How a minibinder fares against a DUF5615 domain-containing protein, one step at a time

The target is a DUF5615 domain-containing protein from Bacteria, and the binder is a minibinder of 69 residues.

Target sequence: MKLLFDENLSPKLVAALADVFPDSAHVDRAGLGSANDGTVWEYAREHGFTLVSKDSDFHEKSFLHGYPPKVIWIKRGNCTNKQIEMILRNKAEHIQAMINDPDAAFLILL

Starting binder, the first reference: DEELEEELERLLRIVRRLIRRLMRLMRRRGMSFKIYVFFSDGDGYDEDDPPYPFNIEIYVRIRRRRRRR

Predicted structure:
Amino acid sequence: MKLLFDENLSPKLVAALADVFPDSAHVDRAGLGSANDGTVWEYAREHGFTLVSKDSDFHEKSFLHGYPPKVIWIKRGNCTNKQIEMILRNKAEHIQAMINDPDAAFLILL
Amino acid sequence: DEELEEELERLLRIVRRLIRRLMRLMRRRGMSFKIYVFFSDGDGYDEDDPPYPFNIEIYVRIRRRRRRR
Repeated sequence: MKLLFDENLSPKLVAALADVFPDSAHVDRAGLGSANDGTVWEYAREHGFTLVSKDSDFHEKSFLHGYPPKVIWIKRGNCTNKQIEMILRNKAEHIQAMINDPDAAFLILL
Repeated sequence: DEELEEELERLLRIVRRLIRRLMRLMRRRGMSFKIYVFFSDGDGYDEDDPPYPFNIEIYVRIRRRRRRR
């Protein structure tokens, strides 16, 4: 399973979480750094990514267009990059269960 | 402590508002759904965690319409 980190997350998360989420990417490194939300959403769908974002840009798209892609929405305020890394690492089993659940649409982390 | 109680109340207000919005959106679309809310300790990072650390997860499953049979 692989994650696509939106522009509001650090690209360093890709390497930091490579042991748990190999093959993940960040929109900047994928050439999508200035792309609009629709382009990022479609890219994730086409390439089999689960989208990760700090703000709720994509949950409305999930309701309108369905999944894939599935969405992980990090709503926790005042998070450092290390805190975001640890949240994703510690919830990796729940995230994998969500990705593998045919009925699951999105997961919100507060 | 007062600051921790205020932060918890703020977080719960955010969660309550979000759940209401999700339920409204899903009802408008006629979706069958389940929302699971999980609370857990603030995870594993060992920098000066707040005295009241916890995580909230909201997991949304959407059941697609079955056939008429």

Every structure and every binding outcome described here is computed, and none has been measured in a laboratory.

Problem: L25 sits on the binder's first helix, M31 on its first strand and Y59 on its second strand. With respect to the target, is the L25R + M31F + Y59A variant predicted to be an improvement on the reference?

Solution: No, a step backward is predicted, and the reference stays as it was. In the reference, binder Y59 packs on target M98, A104 and L107 and hydrogen-bonds to D101. Alanine is too small and too plain to do both, which may be part of the loss. L25 packs on target F63, while M31 only grazes it. The variant's modelled pose is too uncertain to show new contacts, and the three changes can't be separated.

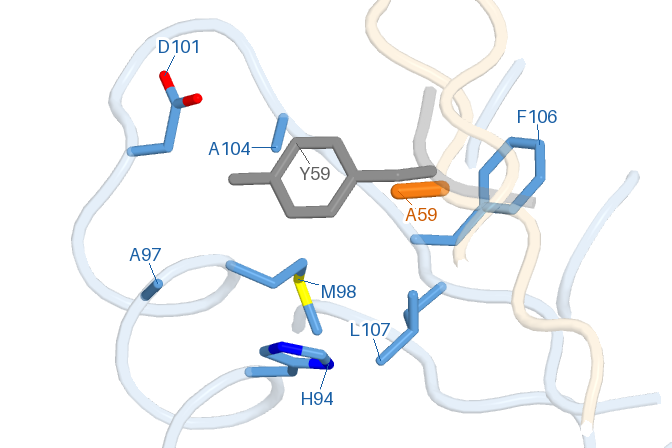
Y59A with target M98, D101, A104 and L107; the old side chain is gray, the new one orange and the target's residues blue. The close-ups each come from a single predicted structure, whose polar contacts are dashed; a bond that most other predictions lack is treated as absent in the text.

Problem: M31F returns, now with a change on the second strand. Does M31F + E57V make this binder a weaker binder of the target?

Solution: Yes, weaker by prediction, so the reference is kept. Binder E57 forms a salt bridge with target K91, hydrogen-bonds to H94 and packs on K91 and L109. Valine has no charge to offer K91, a likely cost, though M31F may share the blame. Here too the pose is unsettled, so what V57 touches instead is unknown.

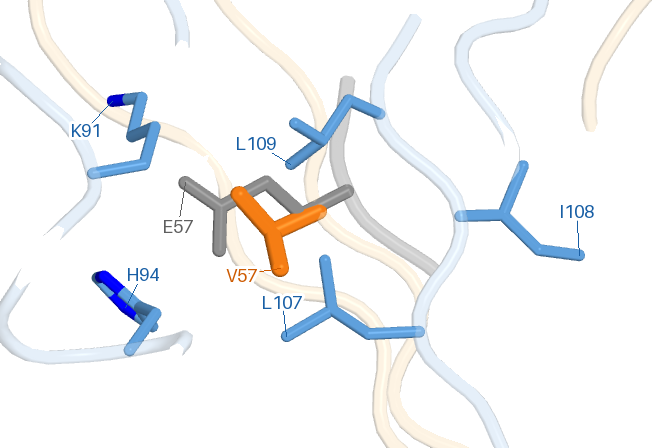
E57V with target K91, H94, L107 and L109.

Problem: R21 lies on the helix, and I56 and I62 lie on the second strand. Would one anticipate the R21A + I56T + I62V variant to bind the target less well than the reference?

Solution: Yes, weaker binding is predicted, and nothing is carried forward. Binder R21 forms a salt bridge with target E60, which alanine can't do. I56 pairs backbone to backbone with target L110 and packs on it; I62 pairs the same way with D103 and packs on A105. The lost charge at 21 probably matters, but the variant has no dependable pose and no change is tested alone.

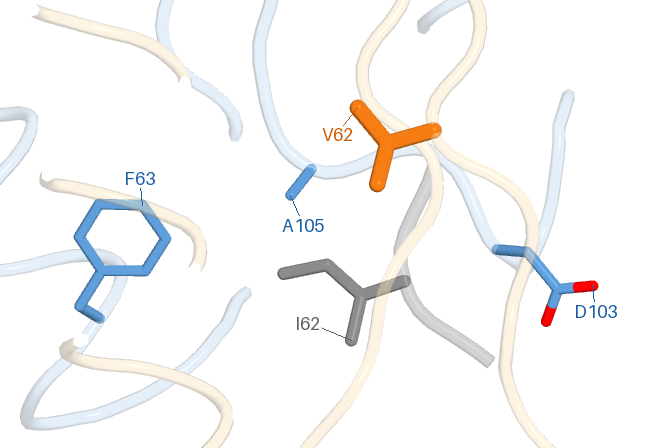
I62V, laid onto the earlier design's pose, with target F63, D103 and A105.

Problem: D43 is in a loop, while I58 and R61 are on the second strand. Does the D43L + I58Y + R61H variant retain less affinity for the target than the reference?

Solution: Yes, it is predicted to retain less, and the reference is unchanged. Binder R61 forms salt bridges with target D101 and D103 and packs on D103 and A104. Histidine is usually less charged than arginine, so it probably answers two aspartates less well. I58 pairs with the backbone of target I108 and packs on I108 and L110; D43 has only slight contact with N90. The new contacts can't be read with confidence.

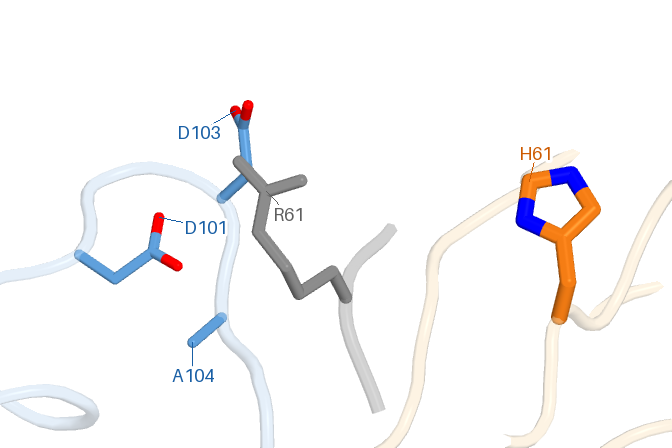
R61H, laid onto the earlier design's pose, with target D101, D103 and A104.

Problem: Now a helix change joins another at position 61. How does the L22M + R61L variant stack up against the reference on binding?

Solution: Behind it, by prediction, so both changes are dropped. Leucine at 61 has no charge with which to hold target D101 and D103, a plausible reason for the loss. Binder L22 packs on target F63 and F106, and methionine is also nonpolar, so its share is harder to judge. The variant's placement is uncertain.

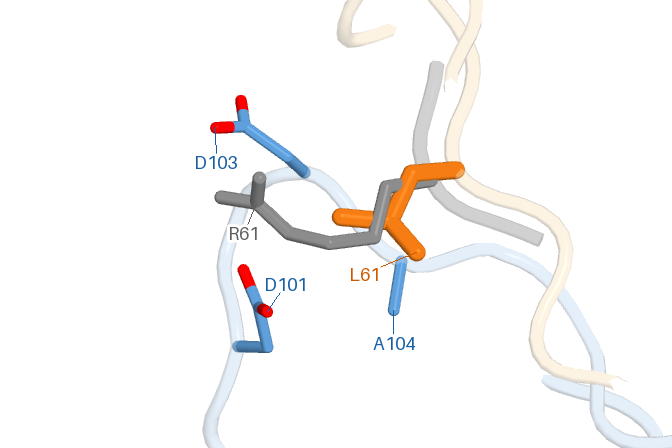
R61L with target D101, D103 and A104.

Problem: L22 changes again, this time to an acid, alongside two strand residues. With respect to the target, is the L22E + I56T + V60I variant predicted to be an improvement on the reference?

Solution: No, a step backward is predicted, and the reference stands. Glutamate puts a charge where binder L22 had packed on two target phenylalanines, F63 and F106, which probably suits them poorly. I56 packs on target L110, and V60 pairs with the backbone of A105 and F106 while packing on F106. No reliable pose shows how the replacements sit, and the three effects stay mixed.

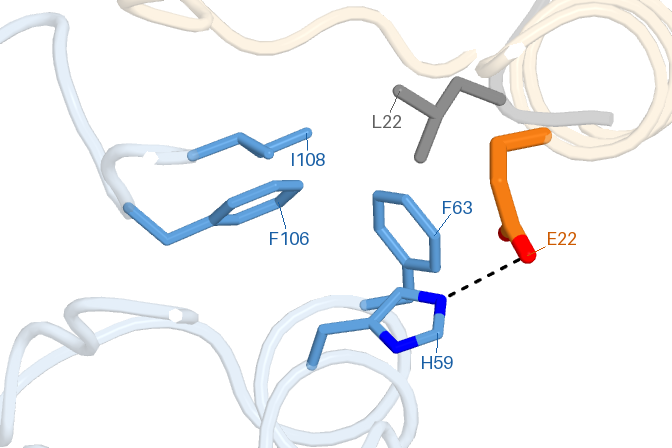
L22E with target H59, F63, F106 and I108.

Problem: Two helix residues change along with I62. Does L18R + R21I + I62V make this binder a weaker binder of the target?

Solution: Yes, weaker by prediction, with no change to the reference. Binder L18 packs on target W73, K75 and I108. Arginine there brings positive charge close to K75, which is likely unfavorable. R21I also removes the partner of target E60, and I62V revisits a residue that packs on A105. The model doesn't settle on a pose, so the blame can't be divided.

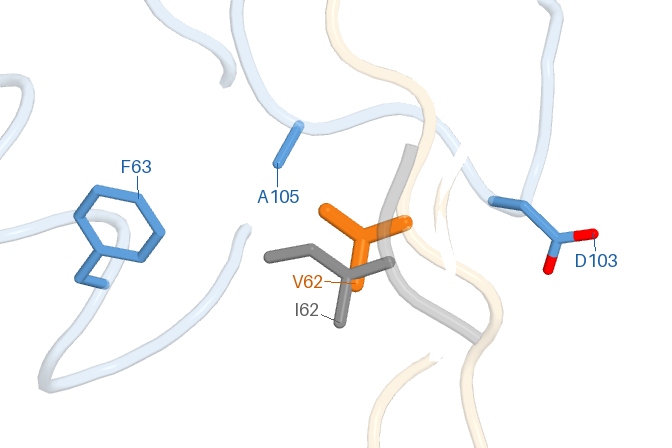
I62V with target F63, D103 and A105.

Problem: R29 is on the helix and I56 on the second strand. Would one anticipate the R29N + I56V variant to bind the target less well than the reference?

Solution: No, comparable binding is predicted, and the reference remains in place. This time the pose is readable. V56 keeps both the backbone pairing with target L110 and the packing on it, perhaps because valine is still nonpolar. N29, like R29, makes only light contact with F63 and L64. Elsewhere, binder D43 gains a hydrogen bond to N90 and E57 packs on H94, yet the predicted ranking hardly moves.

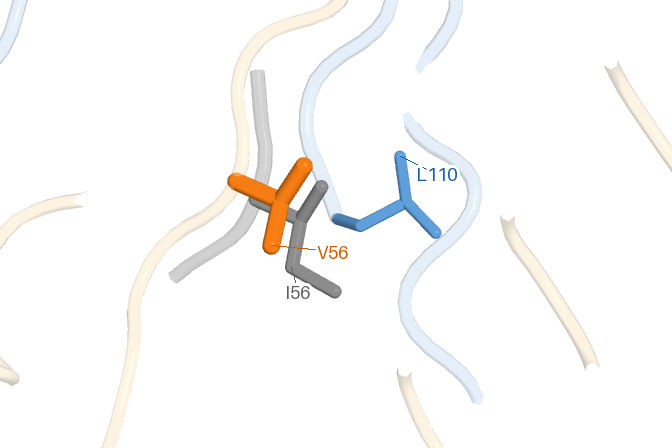
I56V with target L110.

Problem: Position 29 now receives an acid, and two neighboring strand residues change too. Does the R29E + E57G + I58N variant retain less affinity for the target than the reference?

Solution: Yes, it is predicted to retain less, so the reference holds. Glycine has no side chain to replace binder E57's salt bridge with target K91 or its packing on L109. Asparagine is polar where I58 packed on I108 and L110. Either loss could contribute, but the pose is too doubtful to show which dominates.

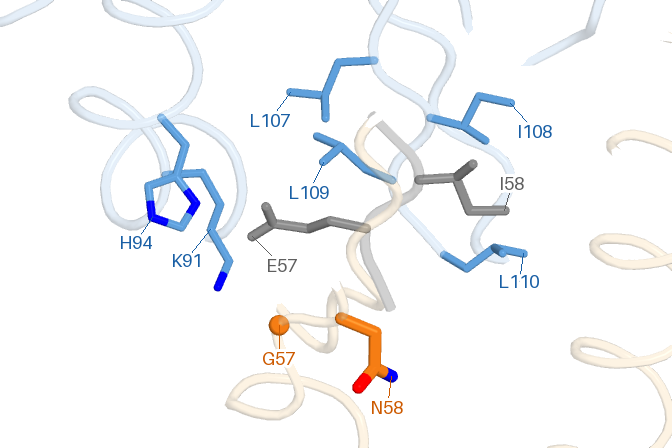
E57G and I58N, laid onto the earlier design's pose, with target K91, H94, I108, L109 and L110.

Problem: One helix residue and one strand residue change. How does the L18M + E57P variant stack up against the reference on binding?

Solution: Behind it, by prediction, and neither change is kept. Proline can't reproduce binder E57's charged link to target K91, and it often fits badly within a strand; that is the likelier trouble. M18 remains nonpolar where L18 met W73, K75 and I108. Without a trustworthy pose, this is only an inference.

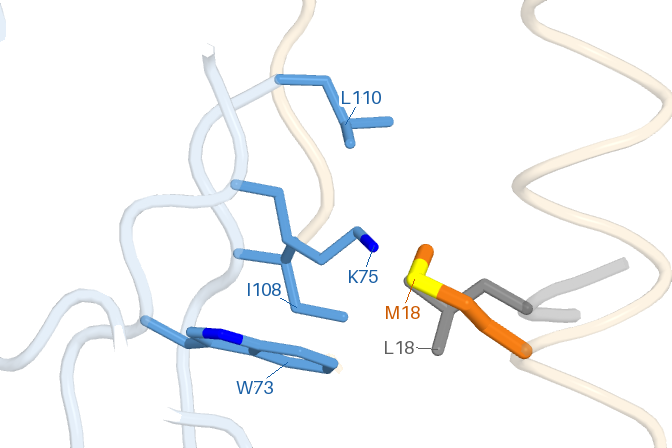
L18M with target W73, K75, I108 and L110.

Problem: I56V returns with a different partner, a helix residue that has no steady contact with the target. With respect to the target, is the R28E + I56V variant predicted to be an improvement on the reference?

Solution: Yes, an improvement is predicted, and both changes enter the new reference. V56 again keeps its pairing and packing with target L110, while E28 touches nothing steadily. Elsewhere, binder E57 now packs on H94, and R63 packs on D103 and forms a salt bridge with it. I56V was roughly level beside R29N, so it can't simply take the credit, and the contacts don't show how R28E would help.

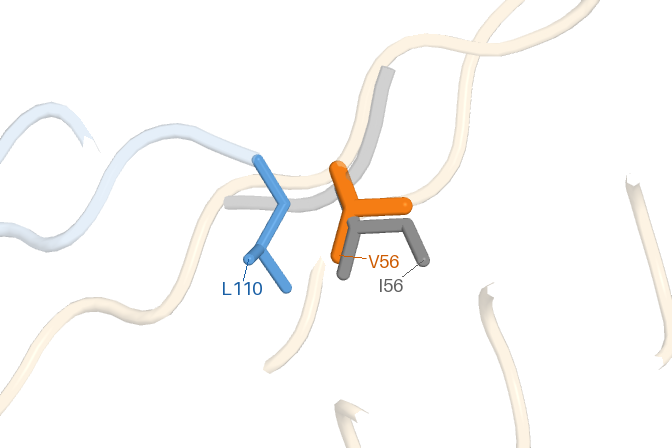
I56V with target L110.

Problem: Two helix positions seen earlier change together. Does L25R + R29N make this binder a weaker binder of the target?

Solution: No, a stronger one is predicted, and the reference now carries both. R25 keeps L25's packing on target F63 and adds a salt bridge with E60; opposite charges make that a sensible gain. N29 keeps R29's packing on F63. Binder R21 also gains a hydrogen bond to H59, and Y45 packs on N90. L25R had appeared in a losing step, so its company seems to matter.

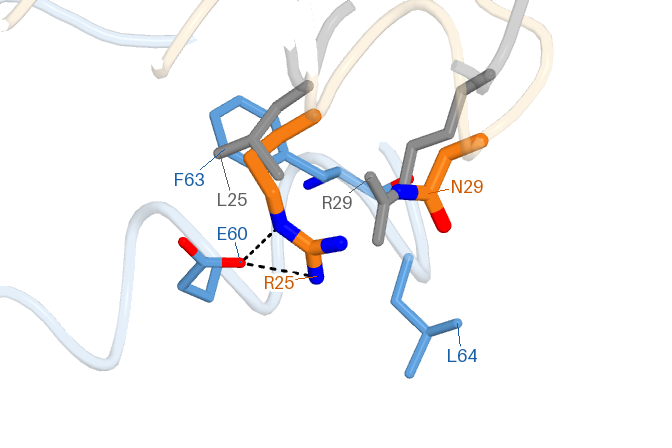
L25R and R29N with target E60, F63 and L64.

Problem: One helix change meets two strand changes. Would one anticipate the L22F + E57V + I58L variant to bind the target less well than the reference?

Solution: Yes, much weaker binding is predicted, and the reference is untouched. F22 touches more of the target, namely H59, F63, F106 and I108, but binder L18 loses I108 and N29 loses F63. The larger ring may disturb its neighbors. V57 gives up the salt bridge with K91 and the contacts with H94 while reaching L107. L58 keeps I58's contacts, so they don't explain the fall.

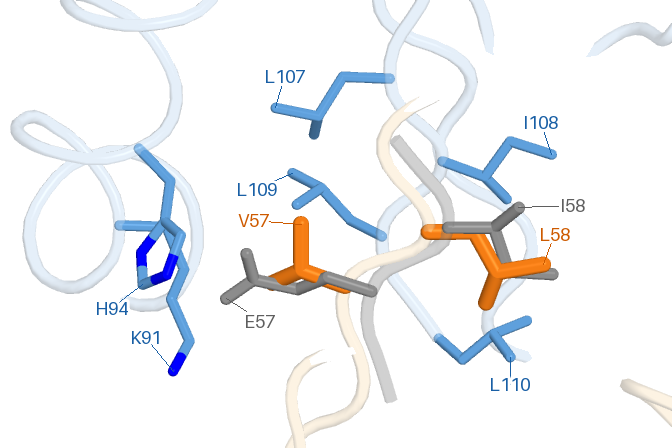
E57V and I58L with target K91, H94, L107, I108, L109 and L110.

Problem: Three arginines are replaced, one on the helix and two on the second strand. Does the R21I + R61S + R64W variant retain less affinity for the target than the reference?

Solution: Yes, it is predicted to retain far less, so all three arginines stay. Binder R21 hydrogen-bonds to target H59 and forms a salt bridge with E60, and R61 forms salt bridges with D101 and D103. Isoleucine and serine carry no charge, so losing these links is a reasonable suspect. R64 only brushes H65. The variant's pose is unclear, and the shares can't be assigned.

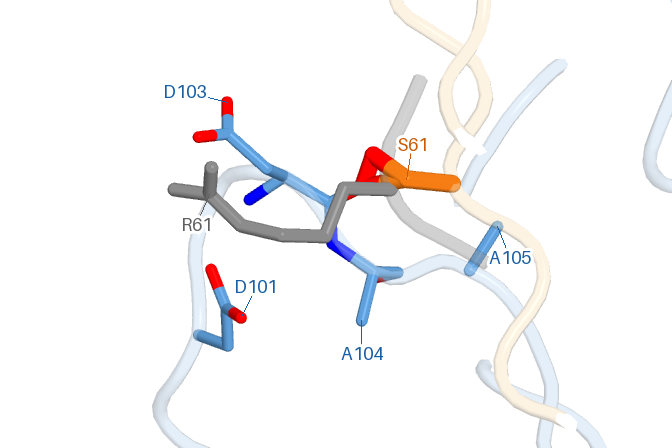
R61S with target D101, D103, A104 and A105.

Problem: E57V comes back with one change on the first strand and another on the second. How does the F38W + E57V + R63F variant stack up against the reference on binding?

Solution: Ahead of it, by prediction, and all three changes join the reference. V57 loses the charged link to target K91 and its contacts with H94, but still packs on K91 and L109 and adds L107. A nonpolar side chain plausibly suits those leucines. W38 packs on H94 as F38 did, while F63 of the binder swaps a salt bridge with D103 for packing on it. Which change helps most is unknown.

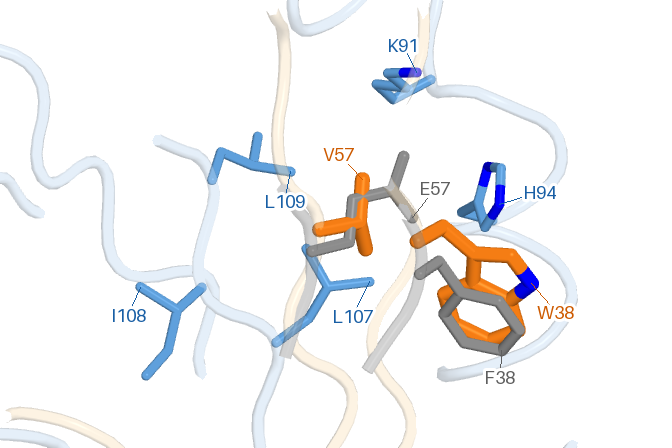
F38W and E57V with target K91, H94, L107 and L109.

Problem: Three nonpolar residues are exchanged for other nonpolar ones. With respect to the target, is the L22F + M31F + I62L variant predicted to be an improvement on the reference?

Solution: No, a large step backward is predicted, and the reference keeps its old residues. F22 adds packing on target F63 and I108, but binder L18 again loses I108. F31 packs on F63, just as M31 does. L62 gains S62 while its backbone loses a hydrogen bond to Y67. These modest trades don't explain so large a drop.

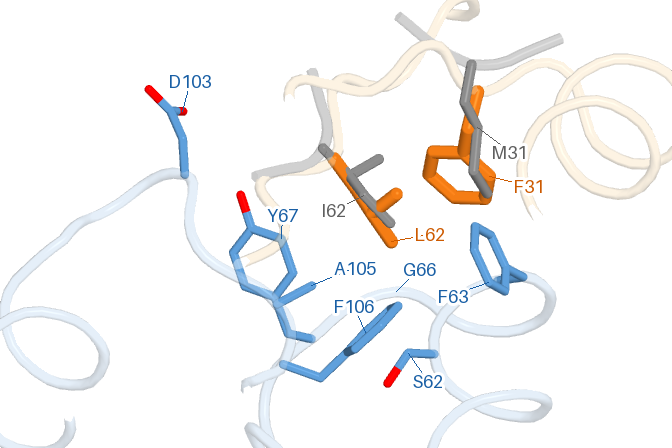
M31F and I62L with target S62, F63, Y67, D103 and A105.

Problem: I62L is tried again, with a first-strand change and a second-strand change. Does S40E + N55S + I62L make this binder a weaker binder of the target?

Solution: No, a stronger one is predicted, and the reference takes up all three. E40 turns S40's hydrogen bond to target K91 into a salt bridge and adds a hydrogen bond to H94; its negative charge suits the lysine. S55 hydrogen-bonds to K91 where N55 did so to R76. L62 adds packing on S62 and this time keeps its backbone hydrogen bond to Y67. The predicted gain belongs to the group.

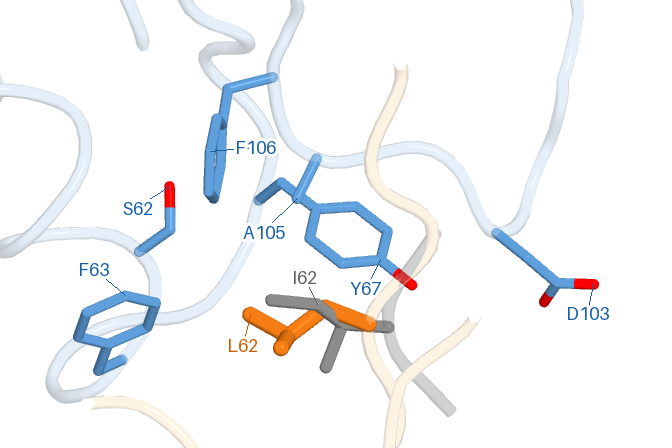
I62L with target S62, F63, Y67, D103 and A105.

Problem: A helix change and a strand change, both seen before, now appear as a pair. Would one anticipate the L22F + I58L variant to bind the target less well than the reference?

Solution: Yes, weaker binding is predicted, and the reference stays. F22 again packs on target H59, F63, F106 and I108, and L18 again loses I108. L58 keeps the backbone pairing with I108 and the packing on I108 and L110. Binder L62 loses its backbone hydrogen bond to Y67. The larger ring at 22 may crowd its neighbors, but the pair can't be split.

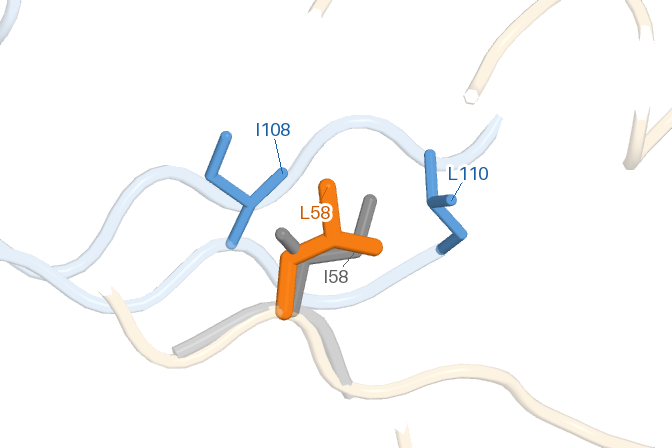
I58L with target I108 and L110.

The best design overall is therefore the reference formed by S40E + N55S + I62L, which also carries R28E, I56V, L25R, R29N, F38W, E57V and R63F. It is predicted to bind far better than the starting binder.

Final binder sequence: DEELEEELERLLRIVRRLIRRLMRRMRENGMSFKIYVWFEDGDGYDEDDPPYPFSVVIYVRLFRRRRRR

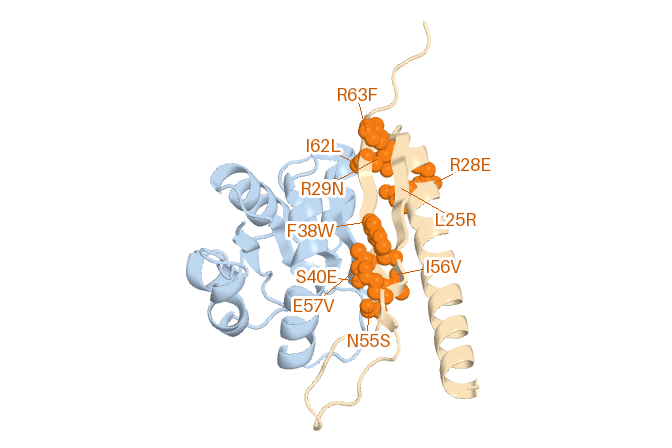
The whole final complex, with the target pale blue, the binder pale orange and the side chains that differ from the start shown as orange spheres.

What does this target want from a binder? The predictions favor a second strand that lines up with target D103 through L110. Nonpolar side chains suit positions 56, 58 and 60, with valine acceptable at 56 and isoleucine kept at 58. Valine at 57 and leucine at 62 each appear in both losing and winning groups, so their value seems to depend on what accompanies them. Y59 reaches both nonpolar residues and D101, and R61 answers D101 and D103; every replacement tried at either position sits in a losing group.

On the helix, the predictions favor leucine at 18 and 22, and a positive charge facing E60, from R21 or R25. On the first strand, an acid at 40 suits K91. The things to avoid, as far as grouped changes can show, are charge at 18 or 22, phenylalanine at 22, anything that weakens the positive charge at 61, and glycine or proline at 57.